Scientist: This site on a Eubacteriales glutaredoxin mixes greasy helix and strand side chains with charged ones, so a binder must cover the former without stranding the latter. How does our nanobody manage?

Target: MKTVIMFITSWCPYCKQAFSFMEEVKKENPKYEDIEIKIVDEEREPDIAKQYDYYYVPTYYVDGVKVHEGVPSKDIVRKVFEKACS

Starting nanobody: QVQLVESGGGLVQAGDSLRVSCAGSGFDFDDYAMGWFRQAPGKEREFVASILYRWLKFYADSVRGRFTISRDNAESMMYLQMNSLKPEDTAVYYCAAIDSDDGGLRFEDLYEYWGQGTQVTVSS

Predicted structure:
Amino acid sequence: MKTVIMFITSWCPYCKQAFSFMEEVKKENPKYEDIEIKIVDEEREPDIAKQYDYYYVPTYYVDGVKVHEGVPSKDIVRKVFEKACS
Amino acid sequence: QVQLVESGGGLVQAGDSLRVSCAGSGFDFDDYAMGWFRQAPGKEREFVASILYRWLKFYADSVRGRFTISRDNAESMMYLQMNSLKPEDTAVYYCAAIDSDDGGLRFEDLYEYWGQGTQVTVSS
Repeated sequence: MKTVIMFITSWCPYCKQAFSFMEEVKKENPKYEDIEIKIVDEEREPDIAKQYDYYYVPTYYVDGVKVHEGVPSKDIVRKVFEKACS
Repeated sequence: QVQLVESGGGLVQAGDSLRVSCAGSGFDFDDYAMGWFRQAPGKEREFVASILYRWLKFYADSVRGRFTISRDNAESMMYLQMNSLKPEDTAVYYCAAIDSDDGGLRFEDLYEYWGQGTQVTVSS
């Protein structure tokens, strides 16, 4: 399992949508159950967030490689989780 | 009246396992994200683990791989299974709740309901 890092801000509506999609995708496929996601809040942890090259939240990195930045979807979450399992 | 009551704390030896529990009442358990926080003597309270919905679990790096959070919404219970305990895990462990839509995950200032805590002491 590769490390997934997800960048958010507090009260971000797209980040809330992303969490809902992540729940649905984990419910759909047991192989994703053990994927661990490290959440970084860019407002509360700016020293961590500034080490990564992104502008919009949510943003997903898998094993140090950006997989998605911006508006989420279930298909994007499946892509992120598949990359973590590969 | 919302209540959260922790139980299951105690004195154990390093390397032991312990399960602490949180009973919730006075609210619809399904509507809330739940978290565990801990406060060691002389330190600030810190995030341990949280569970959003049924499948999204989040852990502090210091406990990842050793602790497992779970919940039973039918019984209004949340659990923390603590394996491979170390003296540095000694703390008062607090159960906390926040509306799932408000998303507090690991930031204690956003959680609206708190239990009184249960003491876990790990001796070497």

Colleague: Its CDR2 lies against the target helix bearing F19 and E23, while CDR3 reaches the strand around I39 and the loop carrying R44 and E45. Numbering is sequential along each chain. These structures and outcomes are computed, not measured, and real binding may differ.

Scientist: The binder's Y53, in CDR2, touches target F19 and E23. What does Y53P do?

Colleague: It is predicted to be very harmful. The mutant has no reliable placement, perhaps because proline removes the aromatic ring and constrains the loop.

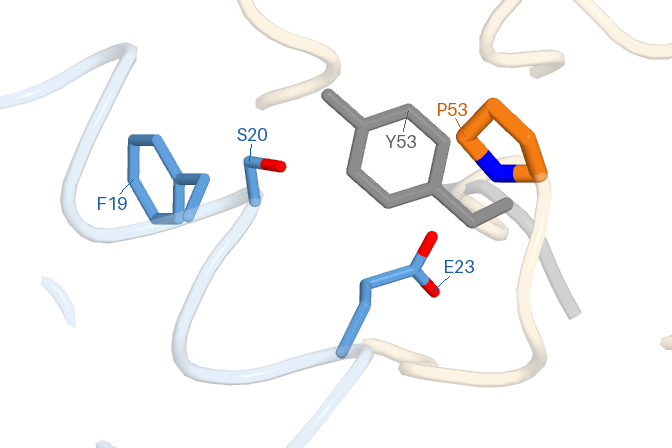
Y53P near target F19, S20 and E23, with the old side chain gray, the new one orange and target residues blue. Only one of the repeated predictions is pictured each time, with dashes for its possible hydrogen bonds; only those that persist from model to model count as bonds in the text.

Scientist: And Y53F with L56I? The binder's L56 contacts target F19, M22, E23 and K26.

Colleague: The pair is far less likely to bind, by the model, and its position is uncertain. Either the lost hydroxyl or the altered branching could be responsible.

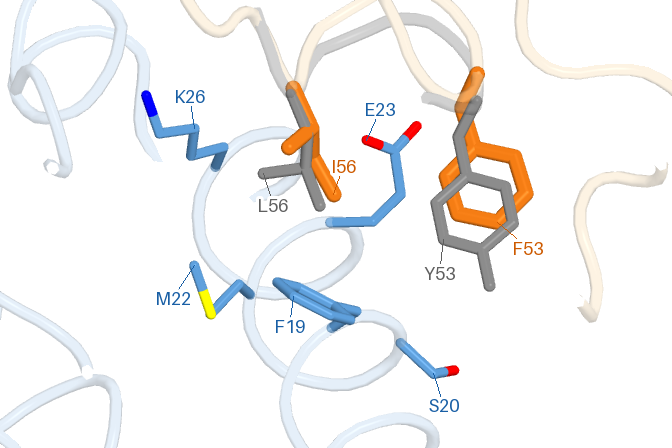
Y53F and L56I beside target F19, M22, E23 and K26.

Scientist: In CDR3, R106 hydrogen-bonds to the target's I39 backbone and forms a salt bridge with E45. What about R106T?

Colleague: That is predicted to be helpful, and becomes the running best. Threonine makes no steady contact, but the binder's F107 now reaches I39. A shorter side chain may let its neighbor settle against the strand.

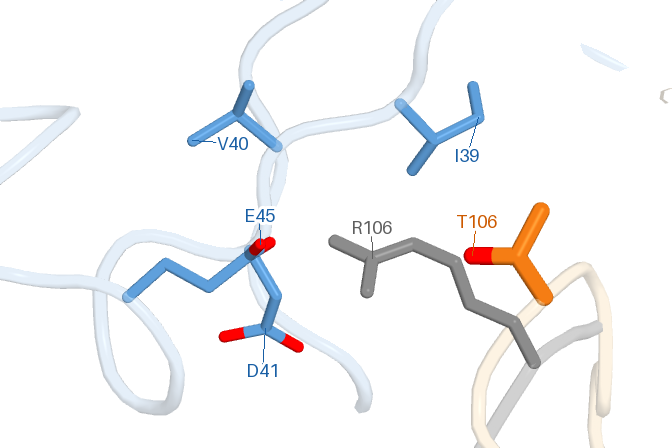
R106T with target I39, V40, D41 and E45.

Scientist: F107 now rests against target I39, D41 and R44. How does F107Y fare?

Colleague: The model finds it more likely to bind, so it joins the running best. Tyrosine lies against D41, R44 and E45, hydrogen-bonding to E45 and the backbone of I39 and D41. Its hydroxyl probably suits this polar edge better than a bare ring.

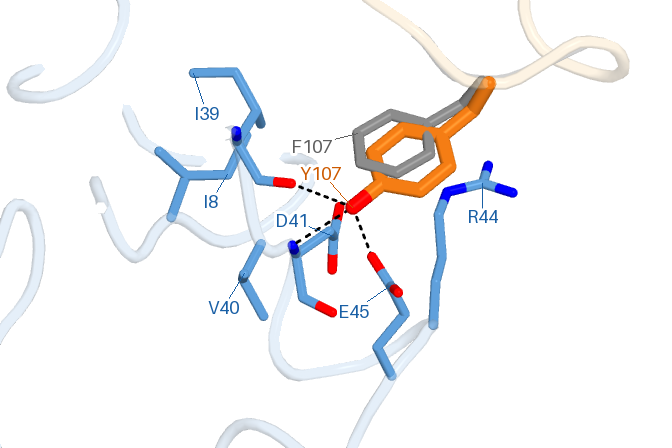
F107Y among target I39, D41, R44 and E45.

Scientist: What of Y59W with D109P? In CDR2, Y59 grazes target E36; in CDR3, D109 pairs with target R44.

Colleague: Together they are predicted to be very harmful. The binder shifts: W59 makes a backbone hydrogen bond with R44, the salt bridge goes, and CDR2 loses its backbone bonds to target E23. Neither substitution can be blamed individually.

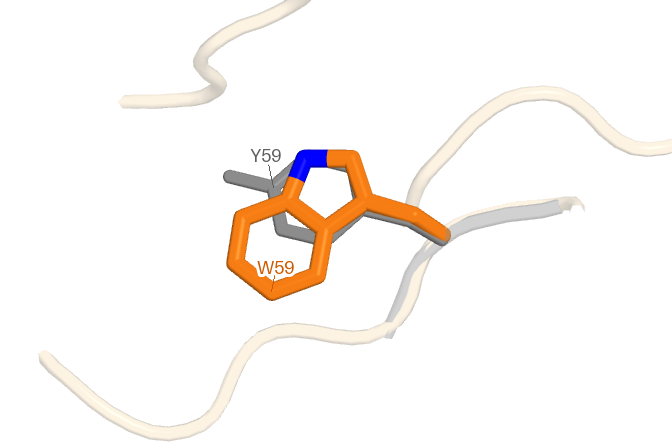
Y59W, with no target residue close enough to draw.

Scientist: CDR3's D101 has a backbone hydrogen bond to target K16. Suppose we make D101Y?

Colleague: This mutant is less likely to bind, by the model. The ring meets target F19, while the binder's Y53 loses that contact. An acid may suit the neighborhood of K16 better than a bulky ring.

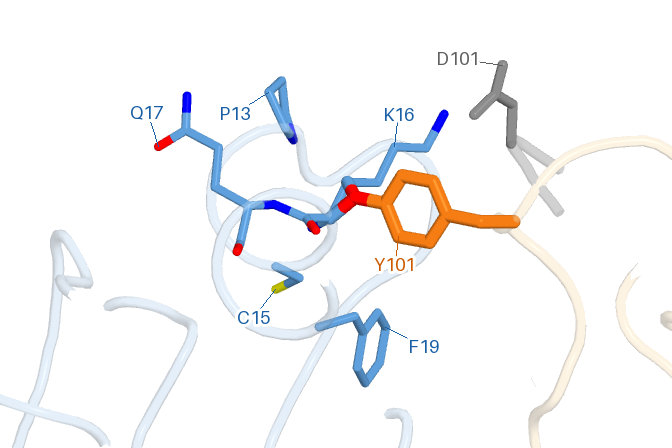
D101Y near target C15, K16 and F19.

Scientist: L110, in CDR3, leans on target R44. Does L110I matter?

Colleague: It is predicted to be harmless, with no gain, so leucine stays. Isoleucine only brushes R44, suggesting that this contact contributes little.

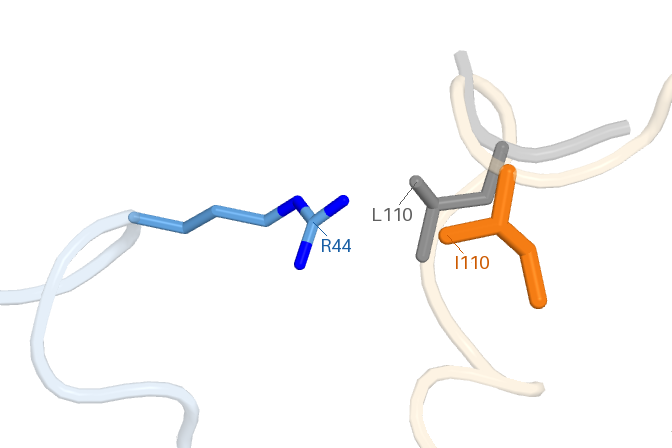
L110I beside target R44.

Scientist: What about Y53V, replacing the binder ring that meets target F19 and E23?

Colleague: By the model, binding becomes far less likely. Valine hardly reaches E23, and the binder's L56 loses F19. Tyrosine's size and shape may help organize CDR2.

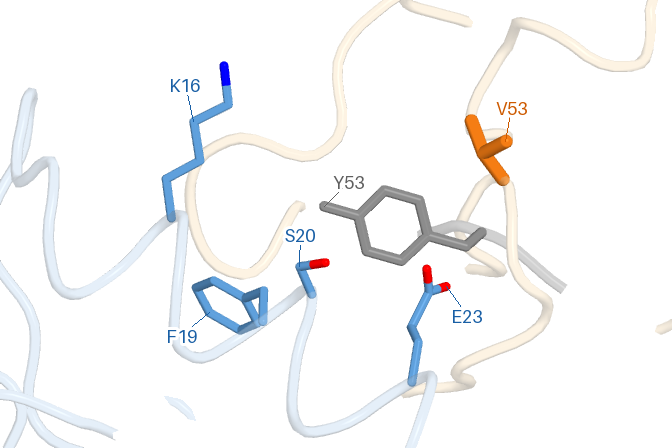
Y53V with target K16, F19, S20 and E23.

Scientist: In CDR3, G103 has no steady contact and L105 touches target F19. What happens with G103P and L105I?

Colleague: The pair is predicted to be helpful and enters the running best. P103 nestles against target I8, C15 and F19, while I105 keeps F19. The binder's F58 gains F19 as Y53 loses it. Proline plausibly covers this hydrophobic patch and stiffens the loop, though neither substitution is isolated.

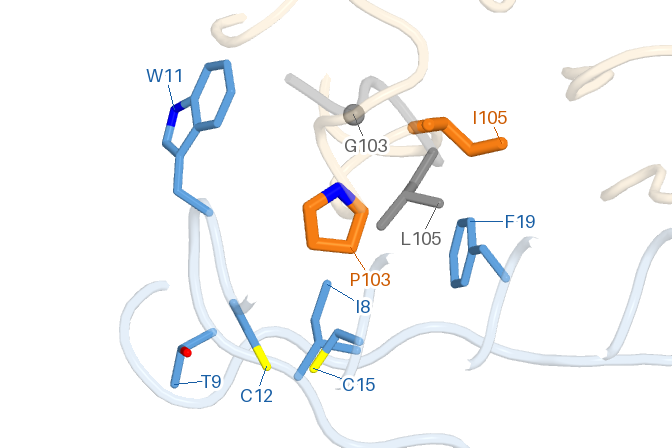
G103P and L105I near target I8, C15 and F19.

Scientist: And D109N by itself, at the binder's salt bridge with target R44?

Colleague: The predicted effect is neutral, and the running best stands. Asparagine holds no steady contact, so the bridge seems dispensable, perhaps because water competes for those charges.

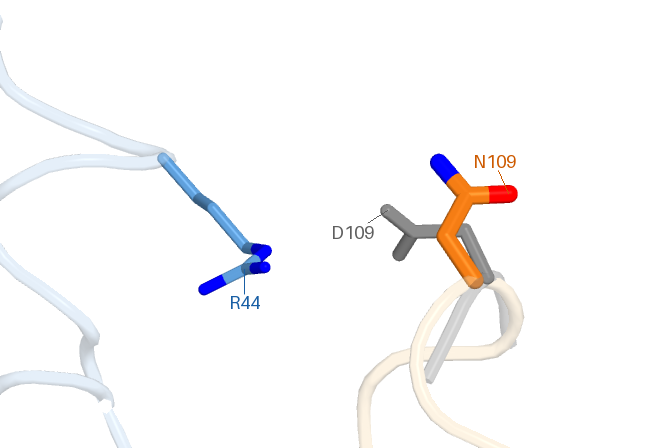
D109N beside target R44.

Scientist: CDR3's G104 just skims target I8. What does G104L bring?

Colleague: It is about equally likely to bind, by the model, so glycine stays. Leucine reaches target I8, S10 and D41, while the binder's L110 loses R44. The gains and loss may cancel.

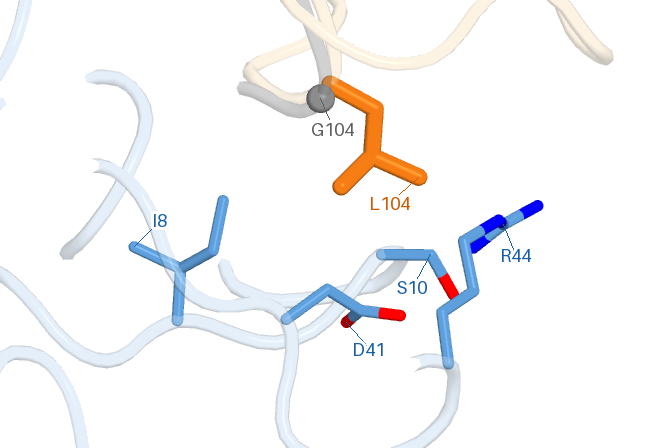
G104L with target I8, S10, D41 and R44.

Scientist: F58, in CDR2, covers target F19, I37 and I39. How about F58H?

Colleague: The prediction is that it does great harm. Histidine retains only I39, and the binder's I105 loses F19. A smaller, more polar ring probably fits this greasy surface poorly.

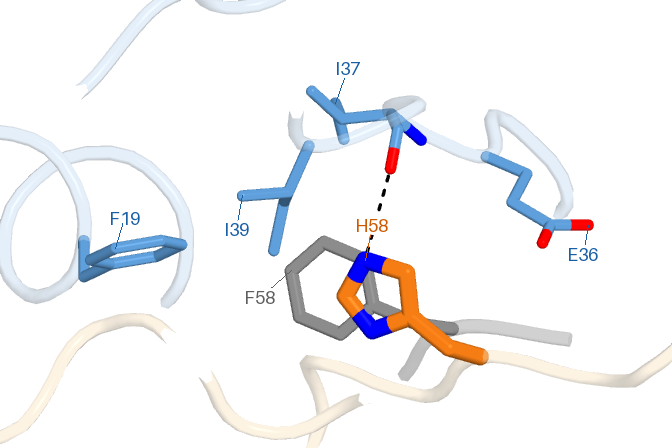
F58H near target F19, I37 and I39.

Scientist: Consider R54K with D109T. CDR2's R54 bonds through its backbone to target E23, and D109 pairs with target R44.

Colleague: That mutant is much less likely to bind, by the model. K54 keeps the backbone bond, T109 scarcely meets R44, and the binder's W55, L56 and L110 shed contacts. Since D109N is tolerated, the lost bridge alone seems insufficient, and the cause remains unclear.

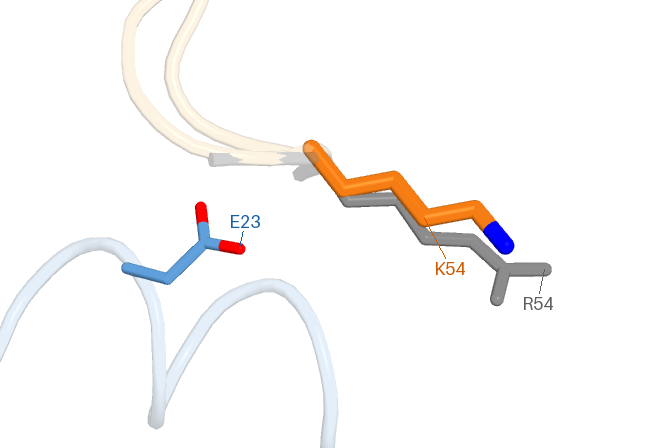
R54K beside target E23.

Scientist: What about L52F with G104N? CDR2's L52 touches target F19, and G104 grazes target I8.

Colleague: They are predicted to be harmful. Yet F52 adds target E23, and N104 hydrogen-bonds to target D41 and touches R44. The contacts don't explain the decline.

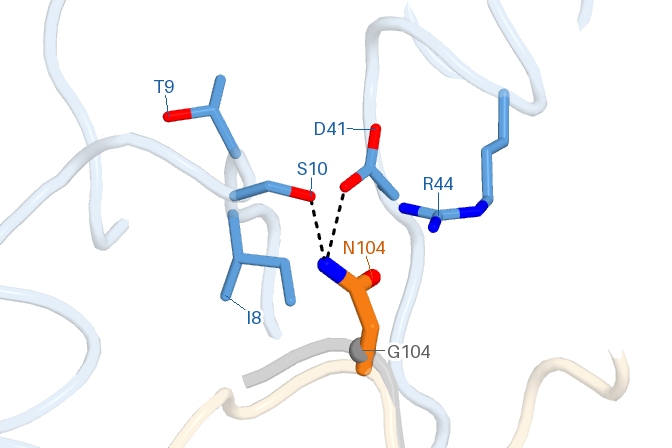
G104N among target I8, S10, D41 and R44.

Scientist: And F58M with Y107R? The binder's F58 covers target F19, I37 and I39, while Y107 bonds to the strand and E45.

Colleague: Modelled binding is far less likely. The nanobody sits differently, M58 keeps only I39, and R107 finds no stable partner. Losing both rings probably loosens the interface, though their shares can't be separated.

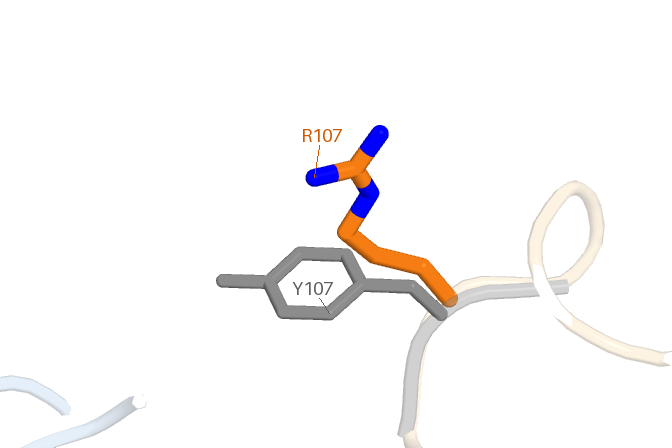
Y107R, with no target residue near enough to draw.

Scientist: In the running best, the binder's Y53 touches only target E23. What does Y53P do here?

Colleague: Again it is predicted to be very harmful, leaving no dependable placement. Tyrosine's role may therefore go beyond direct contact to supporting the loop.

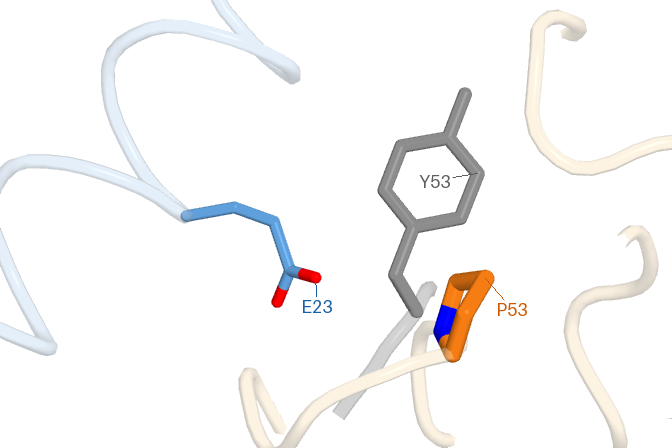
Y53P beside target E23.

Scientist: The binder's D101 now lies against target K16 in a salt bridge. What about D101E?

Colleague: It is predicted to be harmless but no improvement, so aspartate stays. Glutamate keeps the contact and bridge, suggesting that either acid fits.

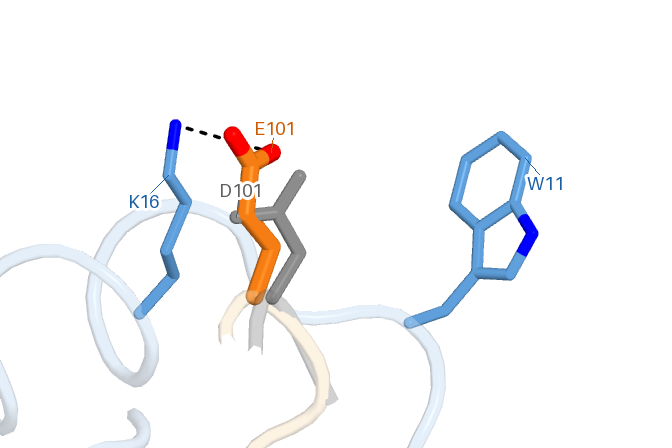
D101E near target W11 and K16.

Scientist: Which design comes out best overall?

Colleague: The one carrying G103P, L105I, R106T and F107Y. It is far more likely to bind than the start, by the model, and its predicted interface is confident.

Final nanobody: QVQLVESGGGLVQAGDSLRVSCAGSGFDFDDYAMGWFRQAPGKEREFVASILYRWLKFYADSVRGRFTISRDNAESMMYLQMNSLKPEDTAVYYCAAIDSDDPGITYEDLYEYWGQGTQVTVSS

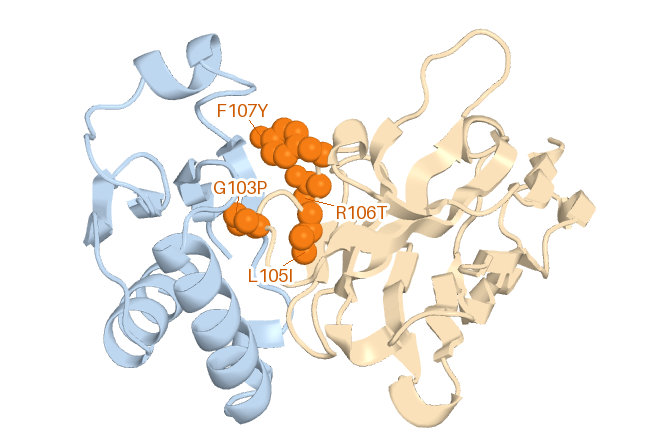
The final complex, with the target pale blue, the binder pale orange and side chains that differ from the start as orange spheres.

Scientist: So what does this target want from a binder?

Colleague: The predictions favor hydrophobic cover around target F19, supplied by the binder's L52, L56, F58, P103 and I105. They favor keeping tyrosine at binder position 53, within a CDR2 whose backbone bonds to target E23. Along the target strand, they prefer a compact threonine at binder 106 and a hydrogen-bonding tyrosine at 107. Either acid at binder 101 suits target K16, while extra contacts from 104 bring no predicted gain. They disfavor proline or valine at binder 53, histidine at 58, tyrosine at 101, and combinations that displace CDR2 from the helix.